Student: The target is a CesD/SycD/LcrH family type III secretion system chaperone from Pandoraea: MMAAMSLDTAPPAPGADEAPAILSRFFESGGALRMLADLDEADLARVRAHACHRFAQGQIAAAQRVYFVLATLDQWSFDDWFGLGLCYQRLGQHEQALPCFAKAGLIHASDPRPPYLAGMSYEHAGNREFASKSYDATLRICAQQPQHDKLARSARARRDALNAPSDNTST

The starting minibinder is: KFEKIFEEALKKNNFKPILIYLFERLDPEDIEFFIKFYEKPLKKTKDPKTKFILEVLIKILKSL

A model of the two together, with the target as the first chain:
């Protein structure tokens, strides 16, 4: 079988052929852009600090775009996906926030904050079923960790409100 | 959205559109931040392969 039988017939822009091929092989082998540029943790911390600074100045859209680049430099950083998700949530872009919180939760499965925030985004998007499931996931993580009692109470209250009869509890 | 662009790049064996997508939405100040950010490892590296990749990244950033 020929390894190249499904390749794109339109060539890339001239003068960059080697670079795209190198990057393609790198990503196919599971690499990250961080490794391509020989970046270390101090380098990533500088980018994160820049994103945090933009966020703290209230420039949430700019912070979001810097966090997006940061997340693609190191796809296994909890703080970067969590920060990106927070930016999207602050912008009301819940469809974009949800994958970010899902990634963060996969990286740190014992942190109850990603499913809690996902629940809030599902709620704002009008998806009551997934909001309730996200708050249940929060409660399961909190159940064996007393330091999370405050978050557990909040998650339970939000879930119970979703399951309550409509309007002023008049049912 | 990023995953769809990434999947198409794999299919076409061309990752230049991914790099453009990542950086083109940045404010000019943030593009300049990343240009300076990548110049440091460019000066530091002795690996010709890494040097070439960094030169391509910086060239793309400067074209935005």
């Amino acid at each position: 079988m020929m390894a190249a039988m499904s390749l794109d017939t339109a060539p890339p822009a001239p003068g960059a052929d080697e670079a795209p091929a190198i990057l393609s092989r790198f990503f196919e082998s599971g690499g990250a852009l961080r490794m391509l540029a020989d970046l270390d943790e101090a380098d990533l911390a500088r980018v994160r600090a820049h994103a945090c600074h933009r966020f703290a100045q209230g420039q949430i859209a700019a912070a979001q775009r810097v966090y997006f680049v940061l997340a693609t430099l190191d796809q296994w950083s909890f703080d970067d996906w969590f920060g990106l998700g927070l930016c999207y949530q602050r912008l009301g872009q819940h469809e974009q926030a949800l994958p970010c919180f899902a990634k963060a939760g996969l990286i740190h499965a014992s942190d109850p904050r990603p499913p809690y925030l996902a629940g809030m985004s599902y709620e704002h998007a009008g998806n009551r079923e997934f909001a309730s499931k996200s708050y249940d996931a929060t409660l399961r993580i909190c159940a064996q960790q007393p330091q999370h009692d405050k978050l557990a109470r909040s998650a339970r209250a939000r879930r119970d409100a979703l399951n309550a009869p409509s309007d002023n509890t008049s049912t | 959205k990023f995953e769809k662009i990434f999947e198409e790049a794999l299919k076409k064996n061309n990752f230049k559109p991914i790099l453009i997508y990542l950086f083109e939405r940045l404010d000019p100040e943030d593009i300049e931040f990343f240009i300076k950010f990548y110049e440091k490892p460019l000066k530091k590296t002795k690996d010709p392969k890494t040097k070439f990749i960094l030169e391509v990244l910086i060239k793309i950033l400067k074209s935005l």

All structures and outcomes here are predicted rather than measured. What does D30L do?

Tutor: Binder Asp30 forms a salt bridge with target Arg54, hydrogen-bonds to His50 and rests against Val66. With leucine, the modelled interface deteriorates, and the mutant cannot be placed reliably. Leucine can make neither polar bond, which probably explains the loss.

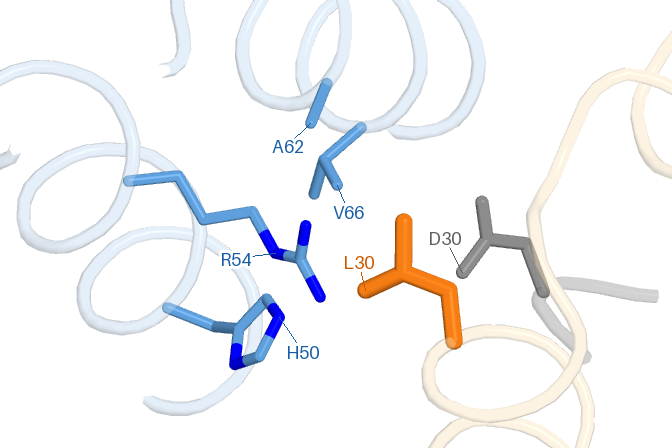
D30L, with the old side chain gray, the new one orange, and target His50, Arg54, Ala62 and Val66 blue. Each close-up shows one of several predicted models, with close polar atoms joined by dashes; some don't hold up in repeat predictions, and the text doesn't count them.

Student: What about F52H?

Tutor: Binder Phe52, in helix 4, has no consistent target contact. The predicted effect is positive, and this mutant becomes the current lead. Histidine makes no lasting contact either, but the binder shifts. Its Phe2 trades target Thr72 for Ile22, its Phe6 trades Phe27 for Phe26, its Phe15 leaves Leu23, and its Arg25 pairs with Glu18. The benefit seems indirect.

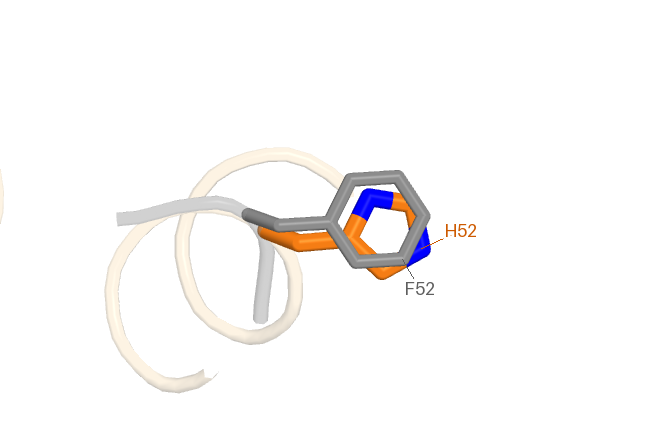
F52H, with the old binder overlaid on the new pose and no target residue near enough to draw.

Student: And reversing a charge with K4E?

Tutor: Binder Lys4, in helix 1, does not engage the target. Predicted binding is essentially unchanged, so the edit is dropped. Glutamate finds no partner either. The binder shifts and loses its recently gained contacts with target Glu18, Ile22 and Phe26 while picking up others, suggesting that those are replaceable.

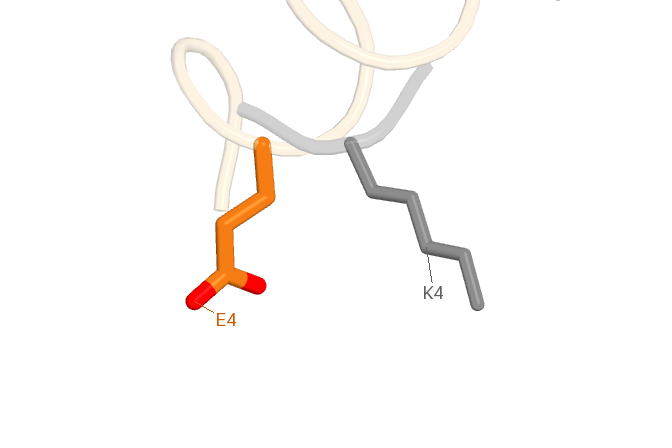
K4E, with the old binder overlaid on the new pose and no target residue within drawing range.

Student: How does Y21H+P41M fare?

Tutor: Binder Tyr21, in helix 2, hydrogen-bonds to target Asp17, and binder Pro41, in helix 3, touches target Leu39. This mutant is expected to be a weaker binder than the current lead. It has no dependable docking position. The shorter histidine may miss tyrosine's bonds, but either edit could be responsible.

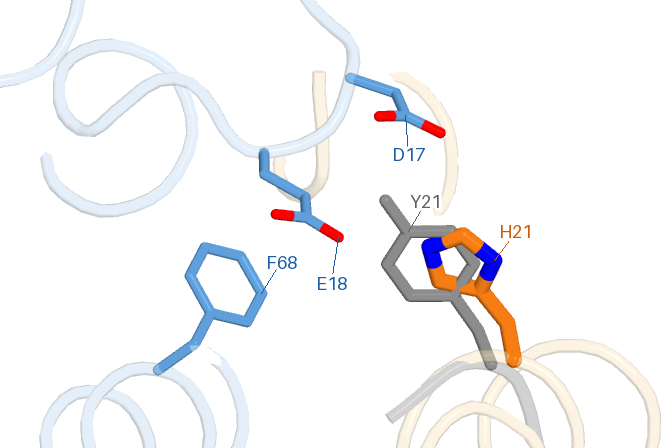
Y21H, overlaid on the earlier pose, with target Asp17, Glu18 and Phe68.

Student: What if F15Y+F34Y adds hydroxyl groups?

Tutor: Binder Phe15, in helix 2, has no regular partner at this stage, while Phe34, in helix 3, nestles among target Val47, Val66 and Val69. The modelled interface deteriorates sharply, leaving no convincing placement. Burying a hydroxyl among valines, whose side chains cannot hydrogen-bond, is a plausible cause, though the edits are not separated.

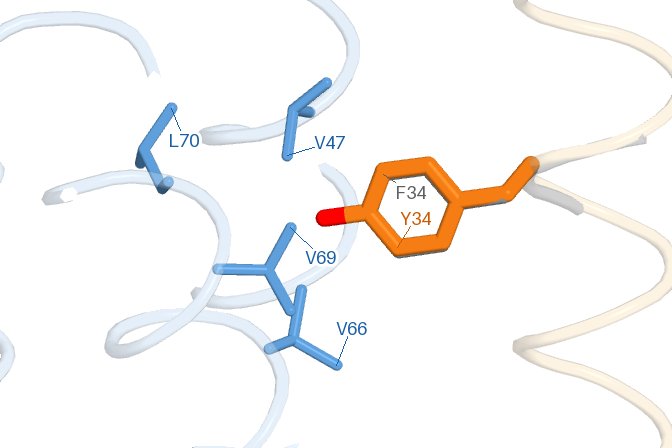
F34Y, overlaid on the earlier pose, with target Val47, Val66, Val69 and Leu70.

Student: What happens with L54Q?

Tutor: Binder Leu54, in helix 4, lies against target Ala37. The edit is predicted to diminish binding, and the binder's position becomes uncertain. A polar amide is probably a poor partner for alanine's methyl group, and it might also unsettle the binder's own packing.

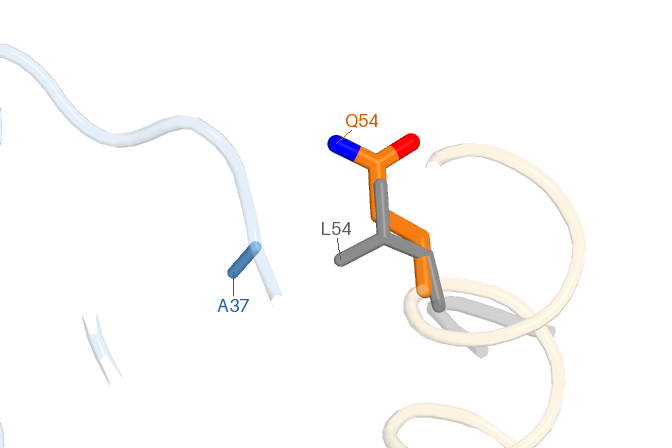
L54Q, overlaid on the earlier pose, with target Ala37.

Student: And E3P+Y21F?

Tutor: Binder Glu3, in helix 1, grazes target Ile22 and Arg25, and binder Tyr21 bonds to target Asp17. The predicted effect is neutral, so the current lead stays. Neither new residue holds a contact, and the shifted binder loses its salt bridge to target Glu18. The tyrosine's hydrogen bonds thus look dispensable, which weakens that explanation for Y21H+P41M.

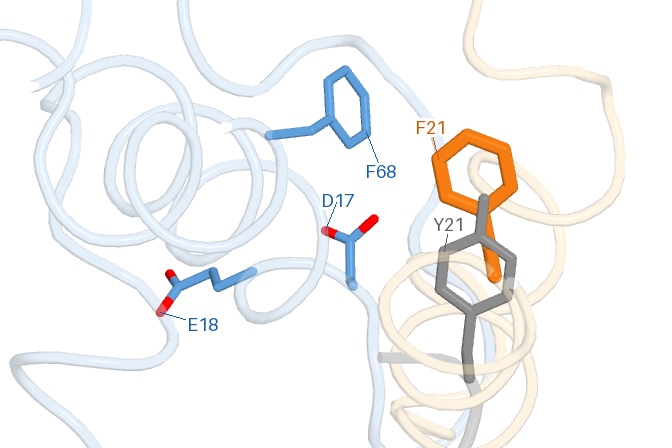
Y21F, with target Asp17, Glu18 and Phe68.

Student: What does P41K+T50S do?

Tutor: Binder Pro41 touches target Leu39, and binder Thr50, in helix 4, touches target Ala37. The modelled interface improves, and both edits join the current lead. In a shifted pose, the lysine keeps the Leu39 contact, forms a salt bridge with target Asp43 and hydrogen-bonds to the backbone of Asp38, a residue the serine only brushes. A long, positively tipped side chain plausibly suits this acidic patch, although neither edit is tested alone.

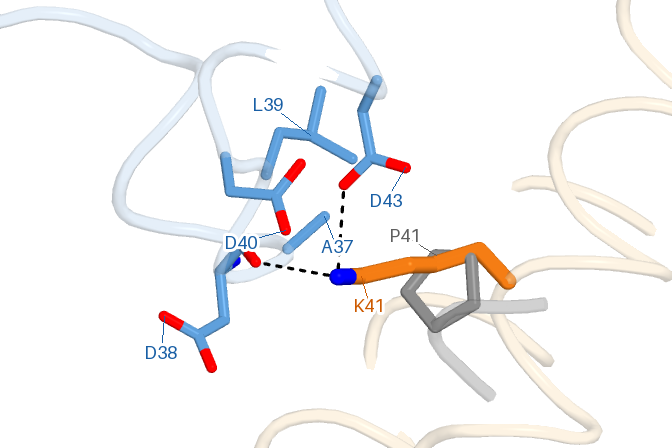
P41K, with target Ala37, Asp38, Leu39, Asp40 and Asp43.

Student: How about F33H?

Tutor: Binder Phe33, in helix 3, leans on target Val47 and His50. The predicted effect is strongly negative, with no trustworthy bound arrangement. Histidine keeps a ring but is smaller and more polar, so it probably covers this surface poorly.

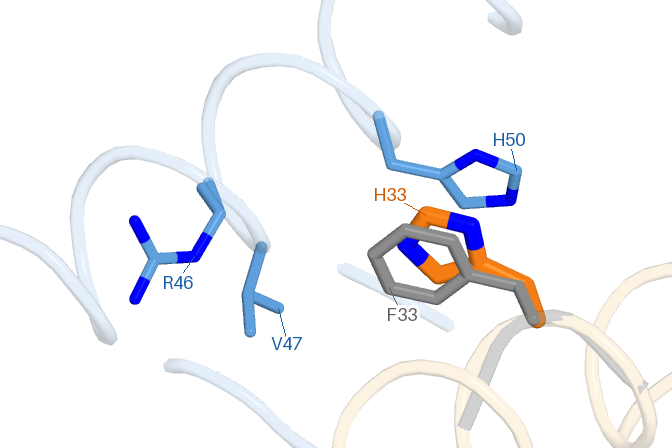
F33H, overlaid on the earlier pose, with target Arg46, Val47 and His50.

Student: And F33Q at the same position?

Tutor: This replaces the same ring over target Val47 and His50. The mutant is expected to be a much weaker binder, and again no placement is reliable. Two different polar replacements now suggest that this spot needs hydrophobic bulk.

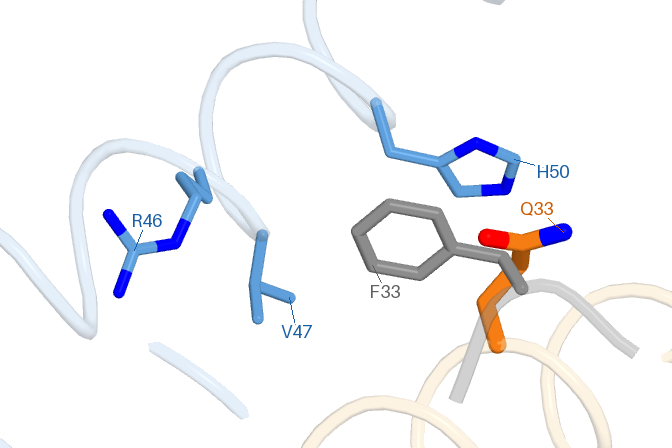
F33Q, with target Arg46, Val47 and His50.

Student: What comes of L26K?

Tutor: Binder Leu26, in the loop after helix 2, sits against target Arg65 and Val66. The modelled interface deteriorates. The binder adopts a different pose, with the lysine hydrogen-bonding to the backbone of target Ala16. A positive charge is probably unwelcome beside an arginine and a valine.

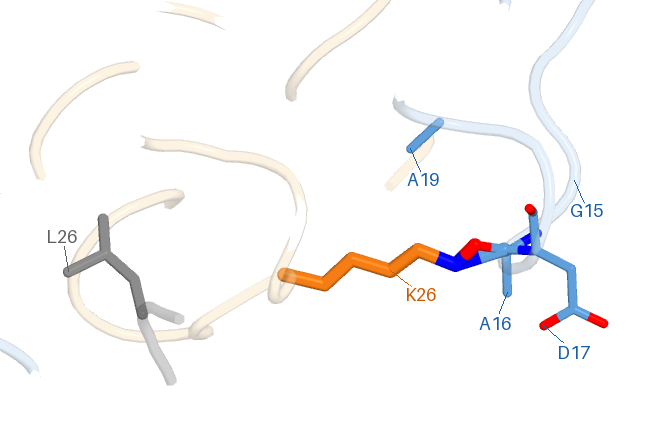
L26K, with the old binder overlaid on the new pose, beside target Gly15, Ala16, Asp17 and Ala19.

Student: What about Y38I?

Tutor: Binder Tyr38, in helix 3, only skims target Leu39 and Leu73. The edit is predicted to boost binding greatly and enters the current lead. Isoleucine itself has no persistent target contact, but the binder resettles: its Leu10 meets target Leu23 and Phe27, and its Asn13 hydrogen-bonds to the Leu23 backbone. Removing a bulky ring may let the helices seat better.

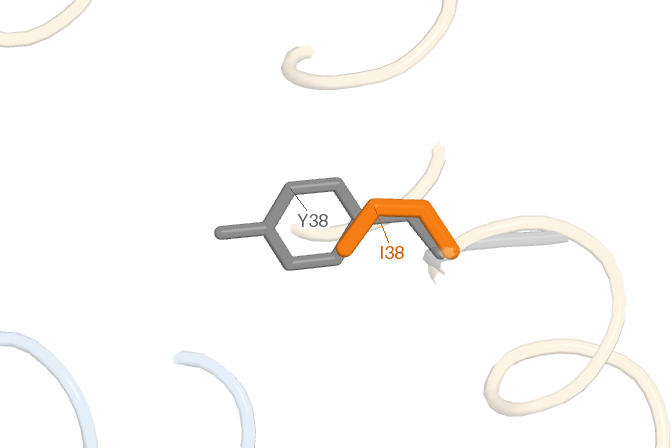
Y38I, with the old binder overlaid on the new pose and no target residue close enough to show.

Student: And I18M+K49V?

Tutor: Binder Ile18, in helix 2, lightly touches target Leu33 and Thr72, and binder Lys49, in helix 4, grazes target Leu36. Expected binding stays about level, and neither edit is kept. Methionine contacts target Leu33 and valine reaches Met2, but binder Asn13 loses its hydrogen bond and binder Phe15 leaves target Leu36. Gains and losses may cancel.

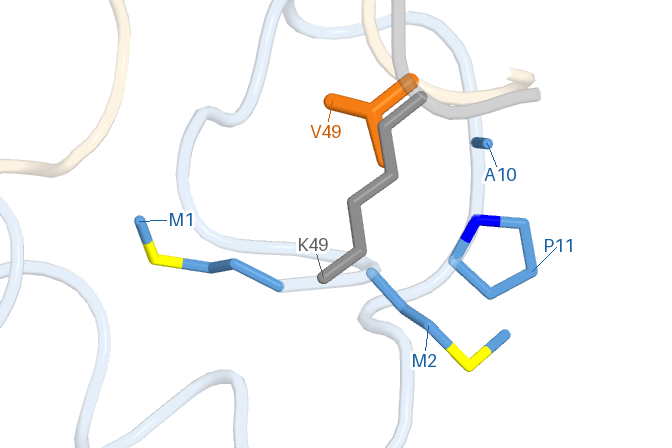
K49V, with target Met1, Met2, Ala10 and Pro11.

Student: What does N13H change?

Tutor: Binder Asn13, in the loop after helix 1, bonds to the backbone of target Leu23. Here the predicted effect is negative. Histidine rests against target Pro20 and Leu23 without that hydrogen bond, so the small amide seems to fit this site better.

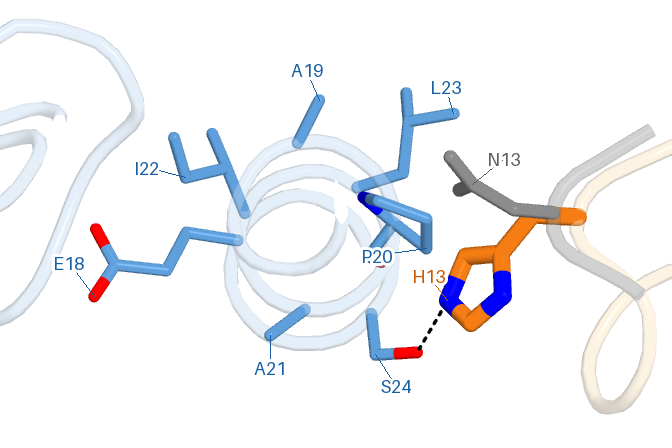
N13H, with target residues Glu18 through Ser24, including Pro20 and Leu23.

Student: How does R25V+L57H turn out?

Tutor: Binder Arg25, in helix 2, hydrogen-bonds through its backbone to target Arg65, while binder Leu57, in helix 4, has no stable target contact. The modelled interface deteriorates badly. Valine keeps the backbone bond, and histidine adds one to the backbone of target Ala37. Despite other gains, the shifted binder loses its Asn13 bond and helix 1 contacts with target Phe27 and Phe68. Those losses may be the cause, but neither edit can be singled out.

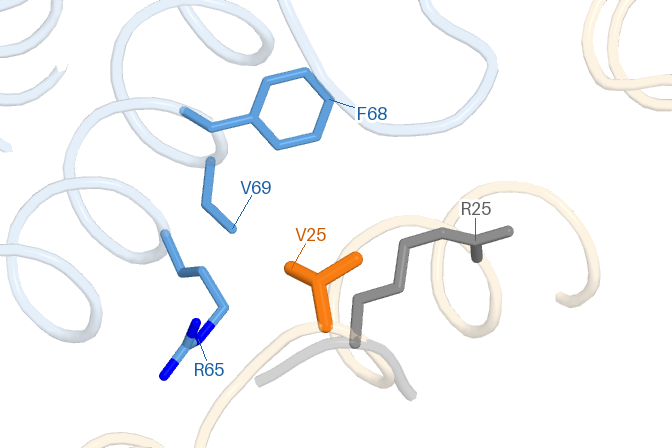
R25V, with the old binder overlaid on the new pose, beside target Arg65, Phe68 and Val69.

Student: What about L10F?

Tutor: Binder Leu10, in helix 1, fits against target Leu23 and Phe27. Phenylalanine is predicted to diminish binding severely. It holds neither contact, and as the pose moves, binder Asn13 loses its bond and binder Phe15 leaves target Leu33. The ring is probably too bulky, even though it is hydrophobic.

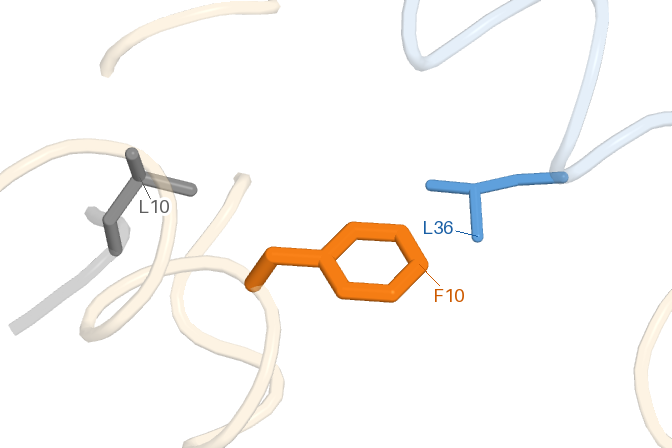
L10F, with the old binder overlaid on the new pose, beside target Leu36.

Student: And I53V?

Tutor: Binder Ile53, in helix 4, contacts target Leu36 and Ala37. The edit makes little predicted difference and is not carried forward. Valine keeps both contacts, although binder Phe15 slips off target Leu23, so isoleucine's extra carbon appears unimportant.

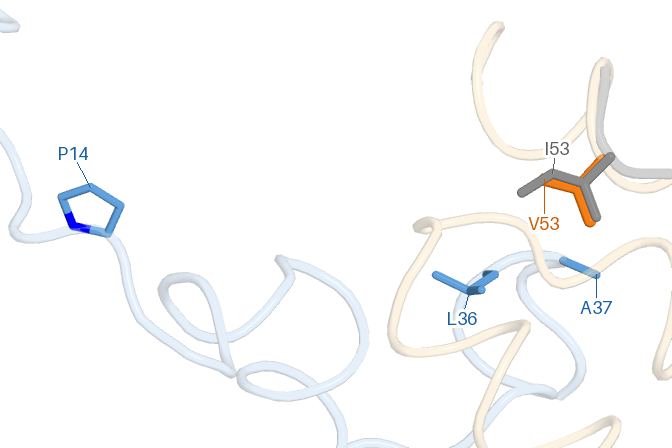
I53V, with target Pro14, Leu36 and Ala37.

Student: Which design is best overall?

Tutor: The one carrying Y38I+P41K+T50S+F52H, which has a confidently modelled interface and is expected to be a much stronger binder than the start: KFEKIFEEALKKNNFKPILIYLFERLDPEDIEFFIKFIEKKLKKTKDPKSKHILEVLIKILKSL

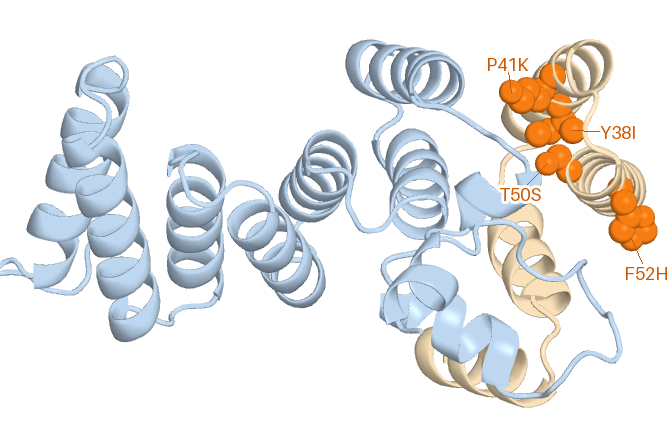
The final complex, with the target pale blue, the binder pale orange and the side chains from Y38I+P41K+T50S+F52H as orange spheres.

Student: So what does this target want from a binder?

Tutor: The predictions favor a broad hydrophobic face with matched charges at its edges. Binder Phe33, Phe34 and Phe37 gather around target Val47. Binder Phe2, Tyr21, Leu22, Phe23 and Leu26 cover the target helix from Arg65 to Thr72, and binder Ile53 and Leu54 meet target Ala37. Near target Leu23, the models prefer leucine at binder position 10 and a hydrogen-bonding asparagine at 13.

For charge, they favor acidic binder residues at 27, 29 and 30 facing target Arg54, and probably lysine at 41 facing target Asp43. They also prefer isoleucine at binder position 38 and histidine at 52 over the original larger rings, apparently for how the whole binder sits.

They disfavor polar replacements at binder positions 26, 33 and 54, and possibly 34, along with losing the acid at 30 or putting rings at 10 and 13.